The binder covers a largely helical surface of a Pseudomonas recombinase family protein. A long target helix presents hydrophobic side chains flanked by lysines and glutamines, with a shorter helix and a partly acidic loop alongside. The binder meets this surface mainly with the second and third of its three helices.

Target sequence: MRTLAYVSTNSLSTEIQRCEIAQLHNVEHWFADEALSESVSVLEQPGFMDALKFARRGDTLIVHSIQSLGKCSLELFDALKALRAKGANVISVQEGFDLSSPQAKAFLKTAGGLAQLKRIISGGQNSTAKRANH

Starting binder: DEEDEEDDRFDKLFDEFDEMLDELMEIFNNPEFREQAEELKQKFKELRELFRENRGESKEDRRQFTALLKILRELFEELEDELNKLRKRRKEQ

The two are predicted to dock like this:
Amino acid sequence: MRTLAYVSTNSLSTEIQRCEIAQLHNVEHWFADEALSESVSVLEQPGFMDALKFARRGDTLIVHSIQSLGKCSLELFDALKALRAKGANVISVQEGFDLSSPQAKAFLKTAGGLAQLKRIISGGQNSTAKRANH
Amino acid sequence: DEEDEEDDRFDKLFDEFDEMLDELMEIFNNPEFREQAEELKQKFKELRELFRENRGESKEDRRQFTALLKILRELFEELEDELNKLRKRRKEQ
Repeated sequence: MRTLAYVSTNSLSTEIQRCEIAQLHNVEHWFADEALSESVSVLEQPGFMDALKFARRGDTLIVHSIQSLGKCSLELFDALKALRAKGANVISVQEGFDLSSPQAKAFLKTAGGLAQLKRIISGGQNSTAKRANH
Repeated sequence: DEEDEEDDRFDKLFDEFDEMLDELMEIFNNPEFREQAEELKQKFKELRELFRENRGESKEDRRQFTALLKILRELFEELEDELNKLRKRRKEQ
């Protein structure tokens, strides 16, 4: 079981984020990105993608704030889903978020349902059901 | 005091979710959509119960709930935007 951390410049410098995370957790591997344009998903950021590729089942990723994982709820949801698919947990220092908690698990199922409904509505009168063998 | 205000906002948000899903099922009359929307209503109920059970716990638990609510609110607003588009289409019929 390993403890990873991801920091990304926002209203706080990554140096402050590292210090505050290190006060609470023994981090074995650090990953970082610089502040990037608001239009770029964290799943396209090299530091986060390195963390995601490095993560394996039983790892914990520490972030300073949940907002490090996404600027909007859909991006945040996608990032959390990707980490969960690796079997990794997520903990945020500021919010006390813990992806392994029953509340976070129920939240992800709810958010997933909302995202699915949004996709169905947005794709509304799409092409026919015939489309897919793959 | 501050805790009571957050609890009221939680309950109002969940009531708004429930009402919006009912309206979406009326507008978007599709059996598969209705089934998934009913499942989502049950997921909202479970989440609401978990939030109620964890009221008054640690300061960290309240911060977690606040963060989760902000995320849900943004997703709710995105779904409301889609509903508003459907309301316009329905009125044109």

All structures here are computed, and the binding outcomes are judged from those models rather than measured. Each step mutates the best design so far, called the reference.

## Step 1: L40K

The L40K variant is predicted to bind the target worse than the starting design. Binder L40 lies against target T110, G113, L114 and L117 on the long helix. Lysine keeps G113 and L117 and hydrogen-bonds to target Q116, but loses T110 and L114, while binder F33 loses target I121. A long, charged side chain probably suits this mostly nonpolar patch poorly. Leucine stays.

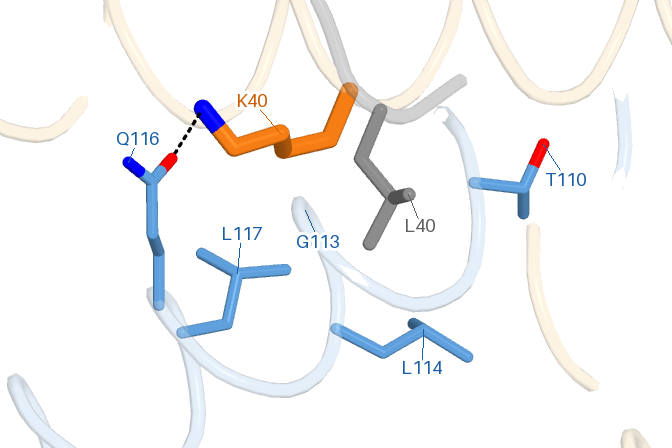
L40K beside target T110, G113, L114, Q116 and L117, with the old side chain gray, the new one orange and target residues blue. Only one of the repeated predictions is pictured each time, with dashes for its possible hydrogen bonds; some don't hold up in repeat predictions, and the text doesn't count them.

## Step 2: K43H+Q64E+I71V

With K43H+Q64E+I71V, the binder likely ranks above the reference. H43 keeps the contact with target K109, plausibly with less charge repulsion than lysine. In helix 3, E64 retains target F97 and the hydrogen bond to the D98 backbone, and gains one to S101 while giving up E95 and G96 in this model. The smaller V71 loses target I66 but holds S73, L76 and F107. No mutation can be credited alone, and all three carry forward.

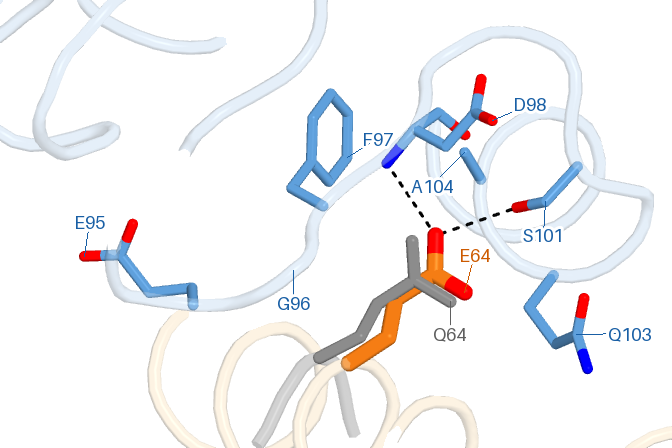
Q64E with target E95, G96, F97, D98, S101, Q103 and A104.

## Step 3: Q36L+F44I+D61L

Predicted binding strength for Q36L+F44I+D61L seems level with the reference. L36 keeps target Q116 and trades I120 for L117. I44 only grazes target T110, where phenylalanine sits firmly, and L61 makes a new contact with target Q103. Gains and losses may cancel, and the reference stands.

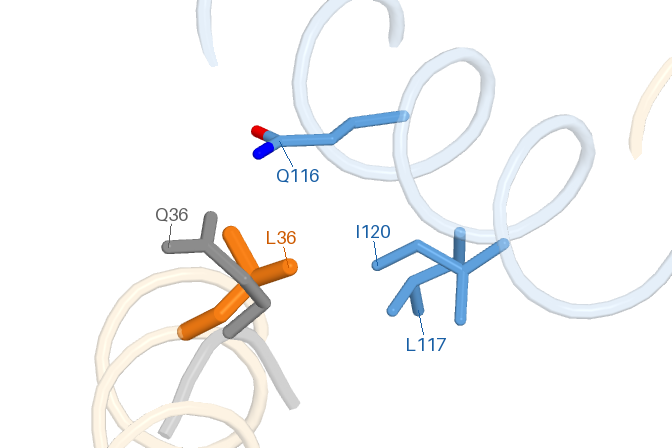
Q36L with target Q116, L117 and I120.

## Step 4: K70R

The K70R variant probably binds about as well as the reference in the model. Neither side chain makes a lasting target contact from this helix 3 position, and the charge is conserved. Lysine is retained.

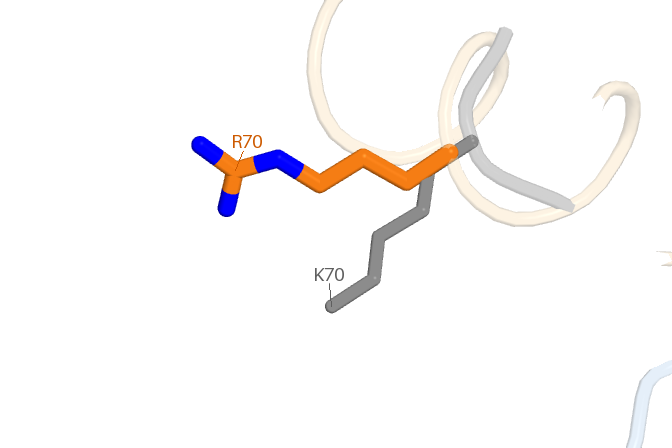
K70R, with no target residue close enough to draw.

## Step 5: D61S+L79I

With D61S+L79I, the binder is expected to rank alongside the reference. S61 merely brushes target Q103, which aspartate does not steadily reach. I79 keeps target K118 and shifts from L117 to L114, so it still meets a leucine. Binder E32, F33 and Q36 each lose a contact at no evident net cost. Neither mutation is kept.

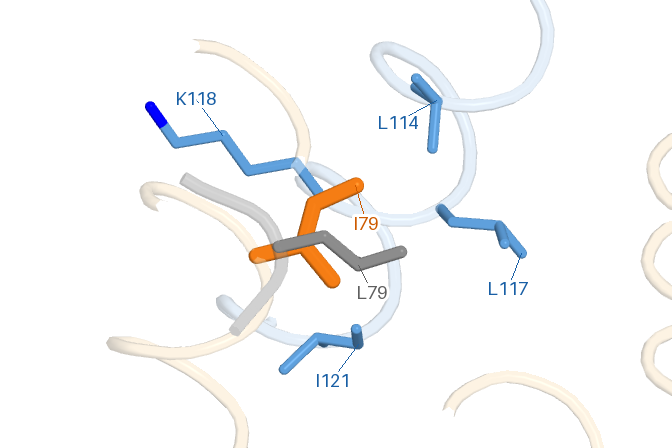
L79I with target L114, L117, K118 and I121.

## Step 6: L24M+L79F

Computed binding for L24M+L79F looks level with the reference. In helix 1, methionine skims target I121 just as leucine does. The F79 ring adds target L114 and I121 to L117 and K118, while binder E78 loses its packing against K118. The extra coverage brings no clear gain, so the reference is unchanged.

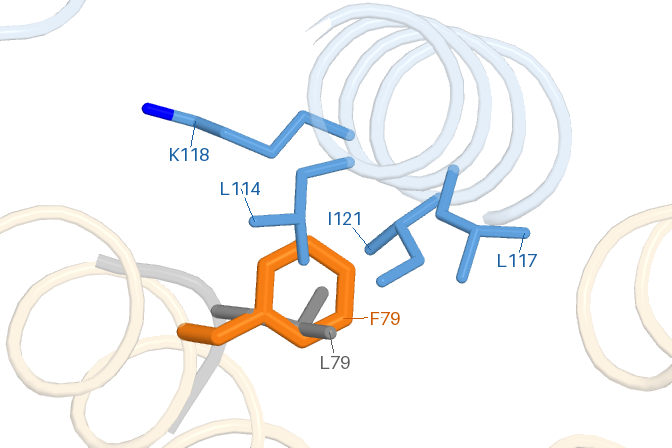
L79F with target L114, L117, K118 and I121.

## Step 7: L40T+E60R

The L40T+E60R variant is predicted to bind better than the reference. T40 keeps target G113, L114 and L117 but releases T110, which binder H43 now touches. Binder Q36 also gains target L117, and binder L72 gains A111. A compact, neutral residue at 40 may let the helices settle together.

R60 only lightly contacts target E95, G96 and D98, but it replaces a negative charge with a positive one beside an acidic loop. Either mutation could be responsible, and both join the reference.

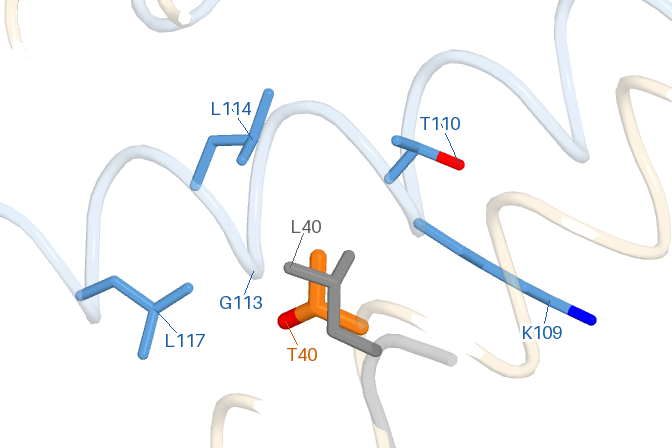
L40T with target K109, T110, G113, L114 and L117.

## Step 8: Q36S+V71F+F76M

With Q36S+V71F+F76M, the modelled binder ranks alongside the reference. F71 keeps valine's contacts and extends to target I66 and C72. Meanwhile, the short S36 hardly reaches target Q116, L117 and I120, and M76 loses phenylalanine's contact with target L114. There seems to be room for a ring at 71, though any benefit could be masked. The set is dropped.

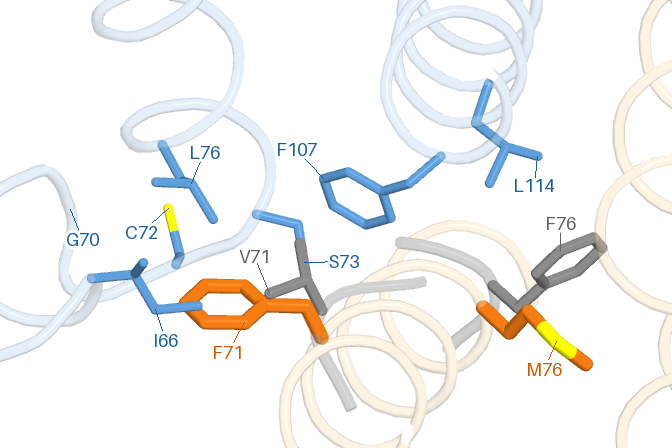
V71F and F76M with target I66, G70, C72, S73, L76, F107 and L114.

## Step 9: E19Q

Binding for E19Q is predicted to match the reference. This helix 1 position is off the interface with either side chain. A distant contact appears between binder L86 and target Q125, with no obvious link to the mutation. Glutamate stays.

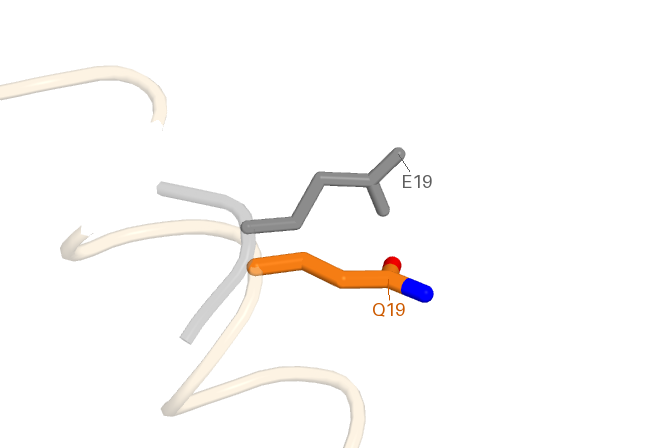
E19Q, with no target residue near enough to show.

## Step 10: E46D+E78Q

The E46D+E78Q variant probably binds about equally, going by the prediction. The shorter D46 no longer reaches target A106. Q78 replaces the salt bridge to target K118 with a hydrogen bond and packing, suggesting that a neutral polar partner can serve there. Both glutamates remain.

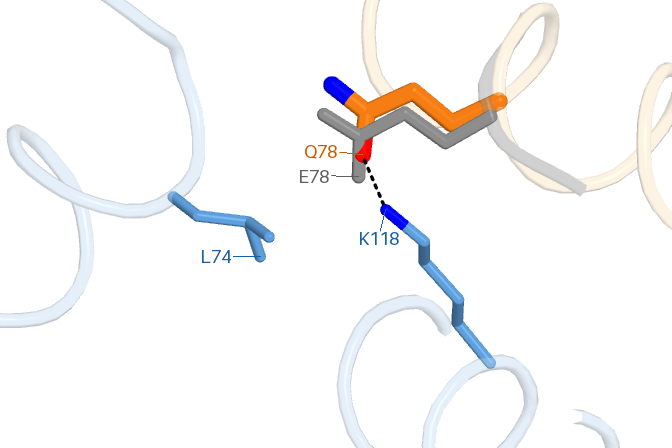
E78Q with target L74 and K118.

## Step 11: E32F+E64L+L68Y

With E32F+E64L+L68Y, the binder likely ranks level with the reference. F32 touches target I120, as glutamate does. In the reference model, E64 hydrogen-bonds to target S101 and the E95 and D98 backbones; leucine loses these bonds but lies against E95, G96 and F97. Y68 keeps target F97 and F107 and swaps Q103 for A104. Added nonpolar contact may offset the lost bonds. Nothing carries forward.

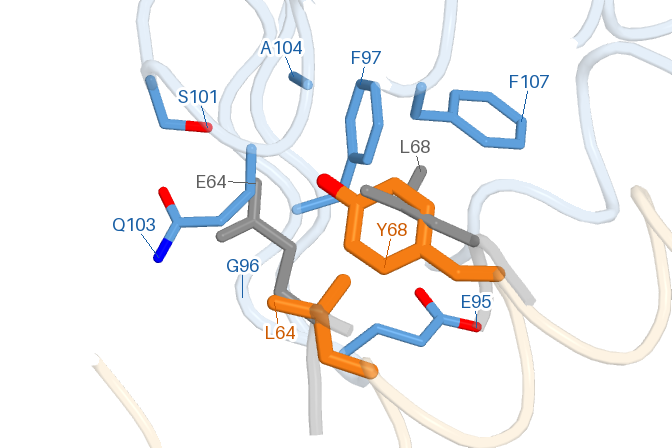
E64L and L68Y with target E95, G96, F97, S101, Q103, A104 and F107.

## Step 12: R60H+L75Q

Predicted affinity for R60H+L75Q seems level with the reference. H60 rests on target G96 instead of skimming the acidic loop. Q75 keeps leucine's contacts with target A111 and L114 and hydrogen-bonds to the A111 backbone, perhaps compensating for its polarity. It loses target S73, as does the backbone hydrogen bond from binder V71. The reference holds.

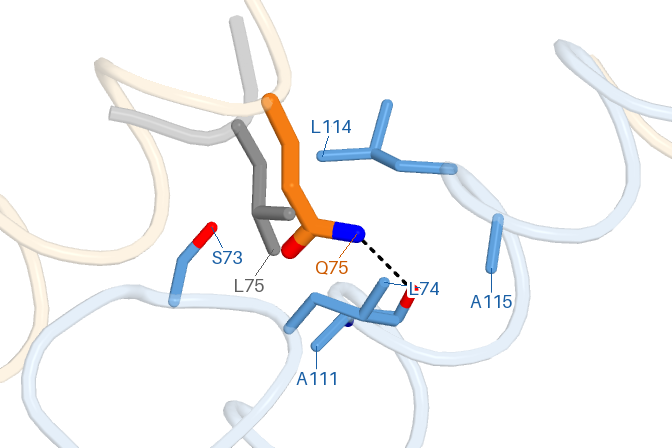
L75Q with target S73, L74, A111, L114 and A115.

## Step 13: L75F

The L75F variant is expected to bind better than the reference. Phenylalanine keeps target S73, A111 and L114 and adds L74 and A115, spanning the short and long helices. The ring probably fills space that leucine and glutamine leave open beside the small alanines. Binder E64 also gains packing and a hydrogen bond with target Q103. As the only mutation, L75F takes the credit and enters the reference.

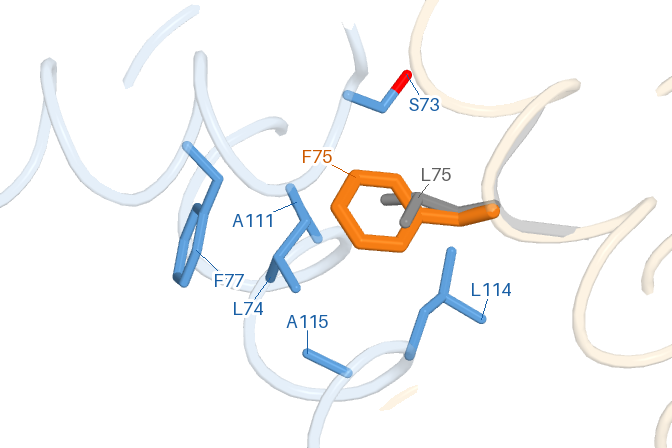
L75F with target S73, L74, F77, A111, L114 and A115.

## Step 14: F33I+T40L+H43D

With F33I+T40L+H43D, the binder is predicted to rank below the reference. I33 keeps target I120 but loses the ring's contacts with L117 and I121. L40 reaches target T110 and L117 as well as G113 and L114. D43 and binder E46 form salt bridges with target K109, yet the backbone hydrogen bonds from binder positions 43 and 44 to T110 disappear, as does binder A37's contact with L117.

Helix 2 may be seated less well despite the new charge pairs, though the blame cannot be divided. All three mutations are discarded.

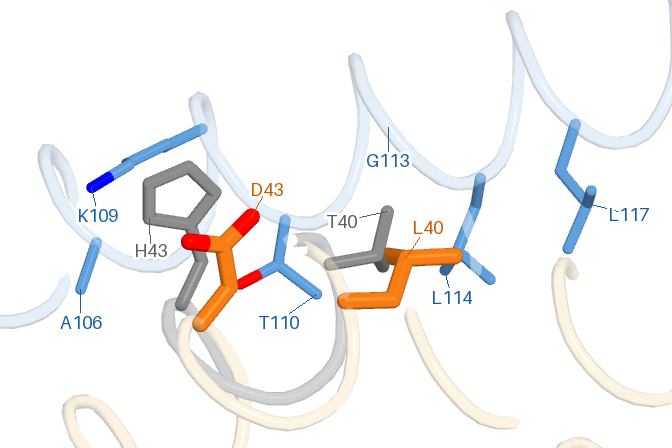
T40L and H43D with target A106, K109, T110, G113, L114 and L117.

## Step 15: A67F+E74D+L86A

Modelled binding for A67F+E74D+L86A appears level with the reference. F67 extends from target E95 to I66, L76 and F97. D74 still hydrogen-bonds to target S73 but loses the bond to its backbone, and position 86 stays off the interface. Binder V71 and F75 both shed contacts, so the new ring may gain at its neighbors' expense. The reference stays.

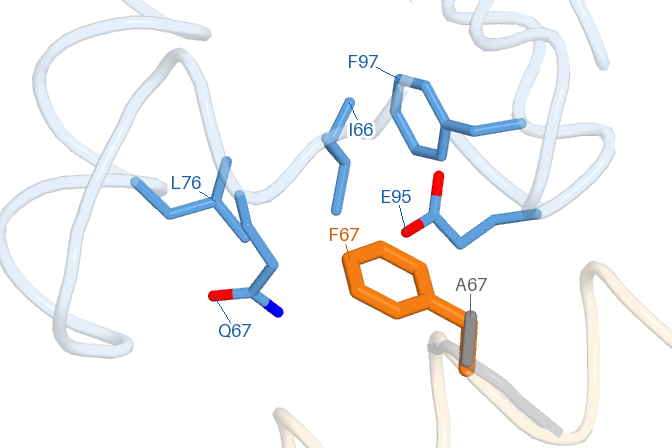
A67F with target I66, Q67, L76, E95 and F97.

## Step 16: Q36L

The Q36L variant is predicted to bind about as well as the reference. Leucine keeps target Q116 and L117 but loses I120, and binder E64 loses target Q103. Greater hydrophobicity alone seems to offer nothing at this edge position, so glutamine remains.

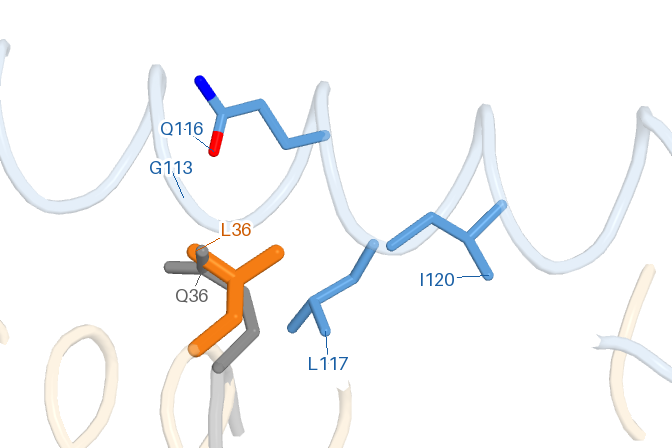
Q36L with target G113, Q116, L117 and I120.

## Step 17: A67M+L79A

With A67M+L79A, the binder likely ranks alongside the reference in the model. M67 reaches beyond target E95 to I66 and F97. A79 gives up leucine's firm contact with target L117 and K118, only brushing L114, K118 and I121. The changes may balance, or both sites may be tolerant. Neither is adopted.

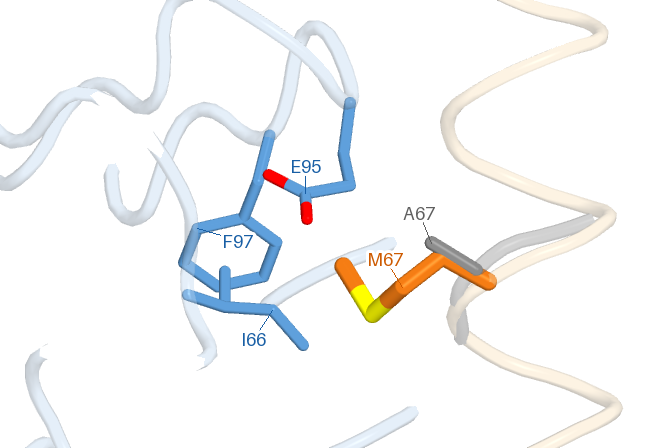
A67M with target I66, E95 and F97.

## Step 18: F28G

Computed binding strength for F28G seems level with the reference. Removing this helix 1 ring erases its contacts with target I120 and I121. Binder F33 also covers those residues in the reference, which may make F28 dispensable. The mutation is not carried forward.

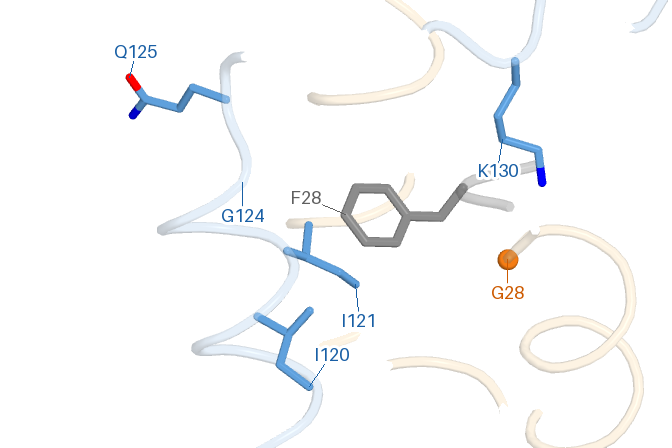
F28G with target I120, I121, G124, Q125 and K130.

## The overall best and what the predictions favor

The best design is the step 13 reference, carrying L40T+K43H+E60R+Q64E+I71V+L75F. It is predicted to bind far better than the start, with a confidently modelled interface.

Final binder: DEEDEEDDRFDKLFDEFDEMLDELMEIFNNPEFREQAEETKQHFKELRELFRENRGESKRDRREFTALLKVLREFFEELEDELNKLRKRRKEQ

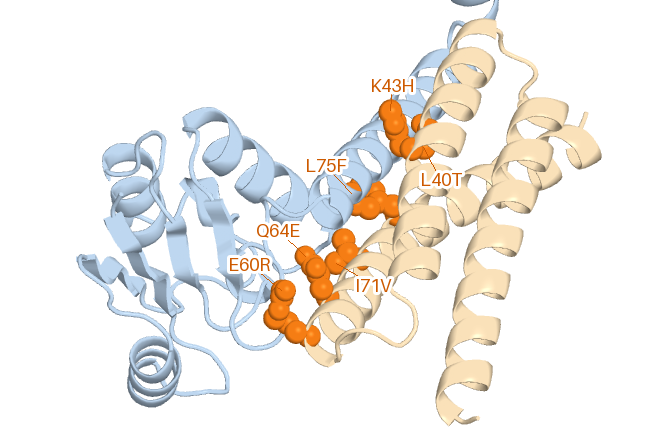
The final complex, with the target pale blue, the binder pale orange and side chains that differ from the start as orange spheres.

The predictions favor nonpolar coverage of the target's long helix, from F107 to I121. The clearest preference is for phenylalanine at binder 75, between target L74, A111, L114 and A115. Binder L68, V71 and L72 cover target F107, and F33 covers L117, I120 and I121. Facing target G113 and L114, the favored design has a small, neutral threonine at 40, with histidine at 43 beside K109 and T110.

Around this core, binder R60, R63 and E64 hydrogen-bond to the target's Q94–S101 loop, E74 to S73, and E78 pairs with K118. These polar sites seem to allow alternatives, and the changes at 40, 43, 60, 64 and 71 improve the prediction only as tested in groups.

Avoid lysine at binder 40, and avoid combining a smaller residue at 33 with leucine at 40 and aspartate at 43. Extra bulk at 67, 71 or 79 adds contacts without a predicted gain in the combinations tried, so the models favor added size specifically at 75, where a ring can span both target helices.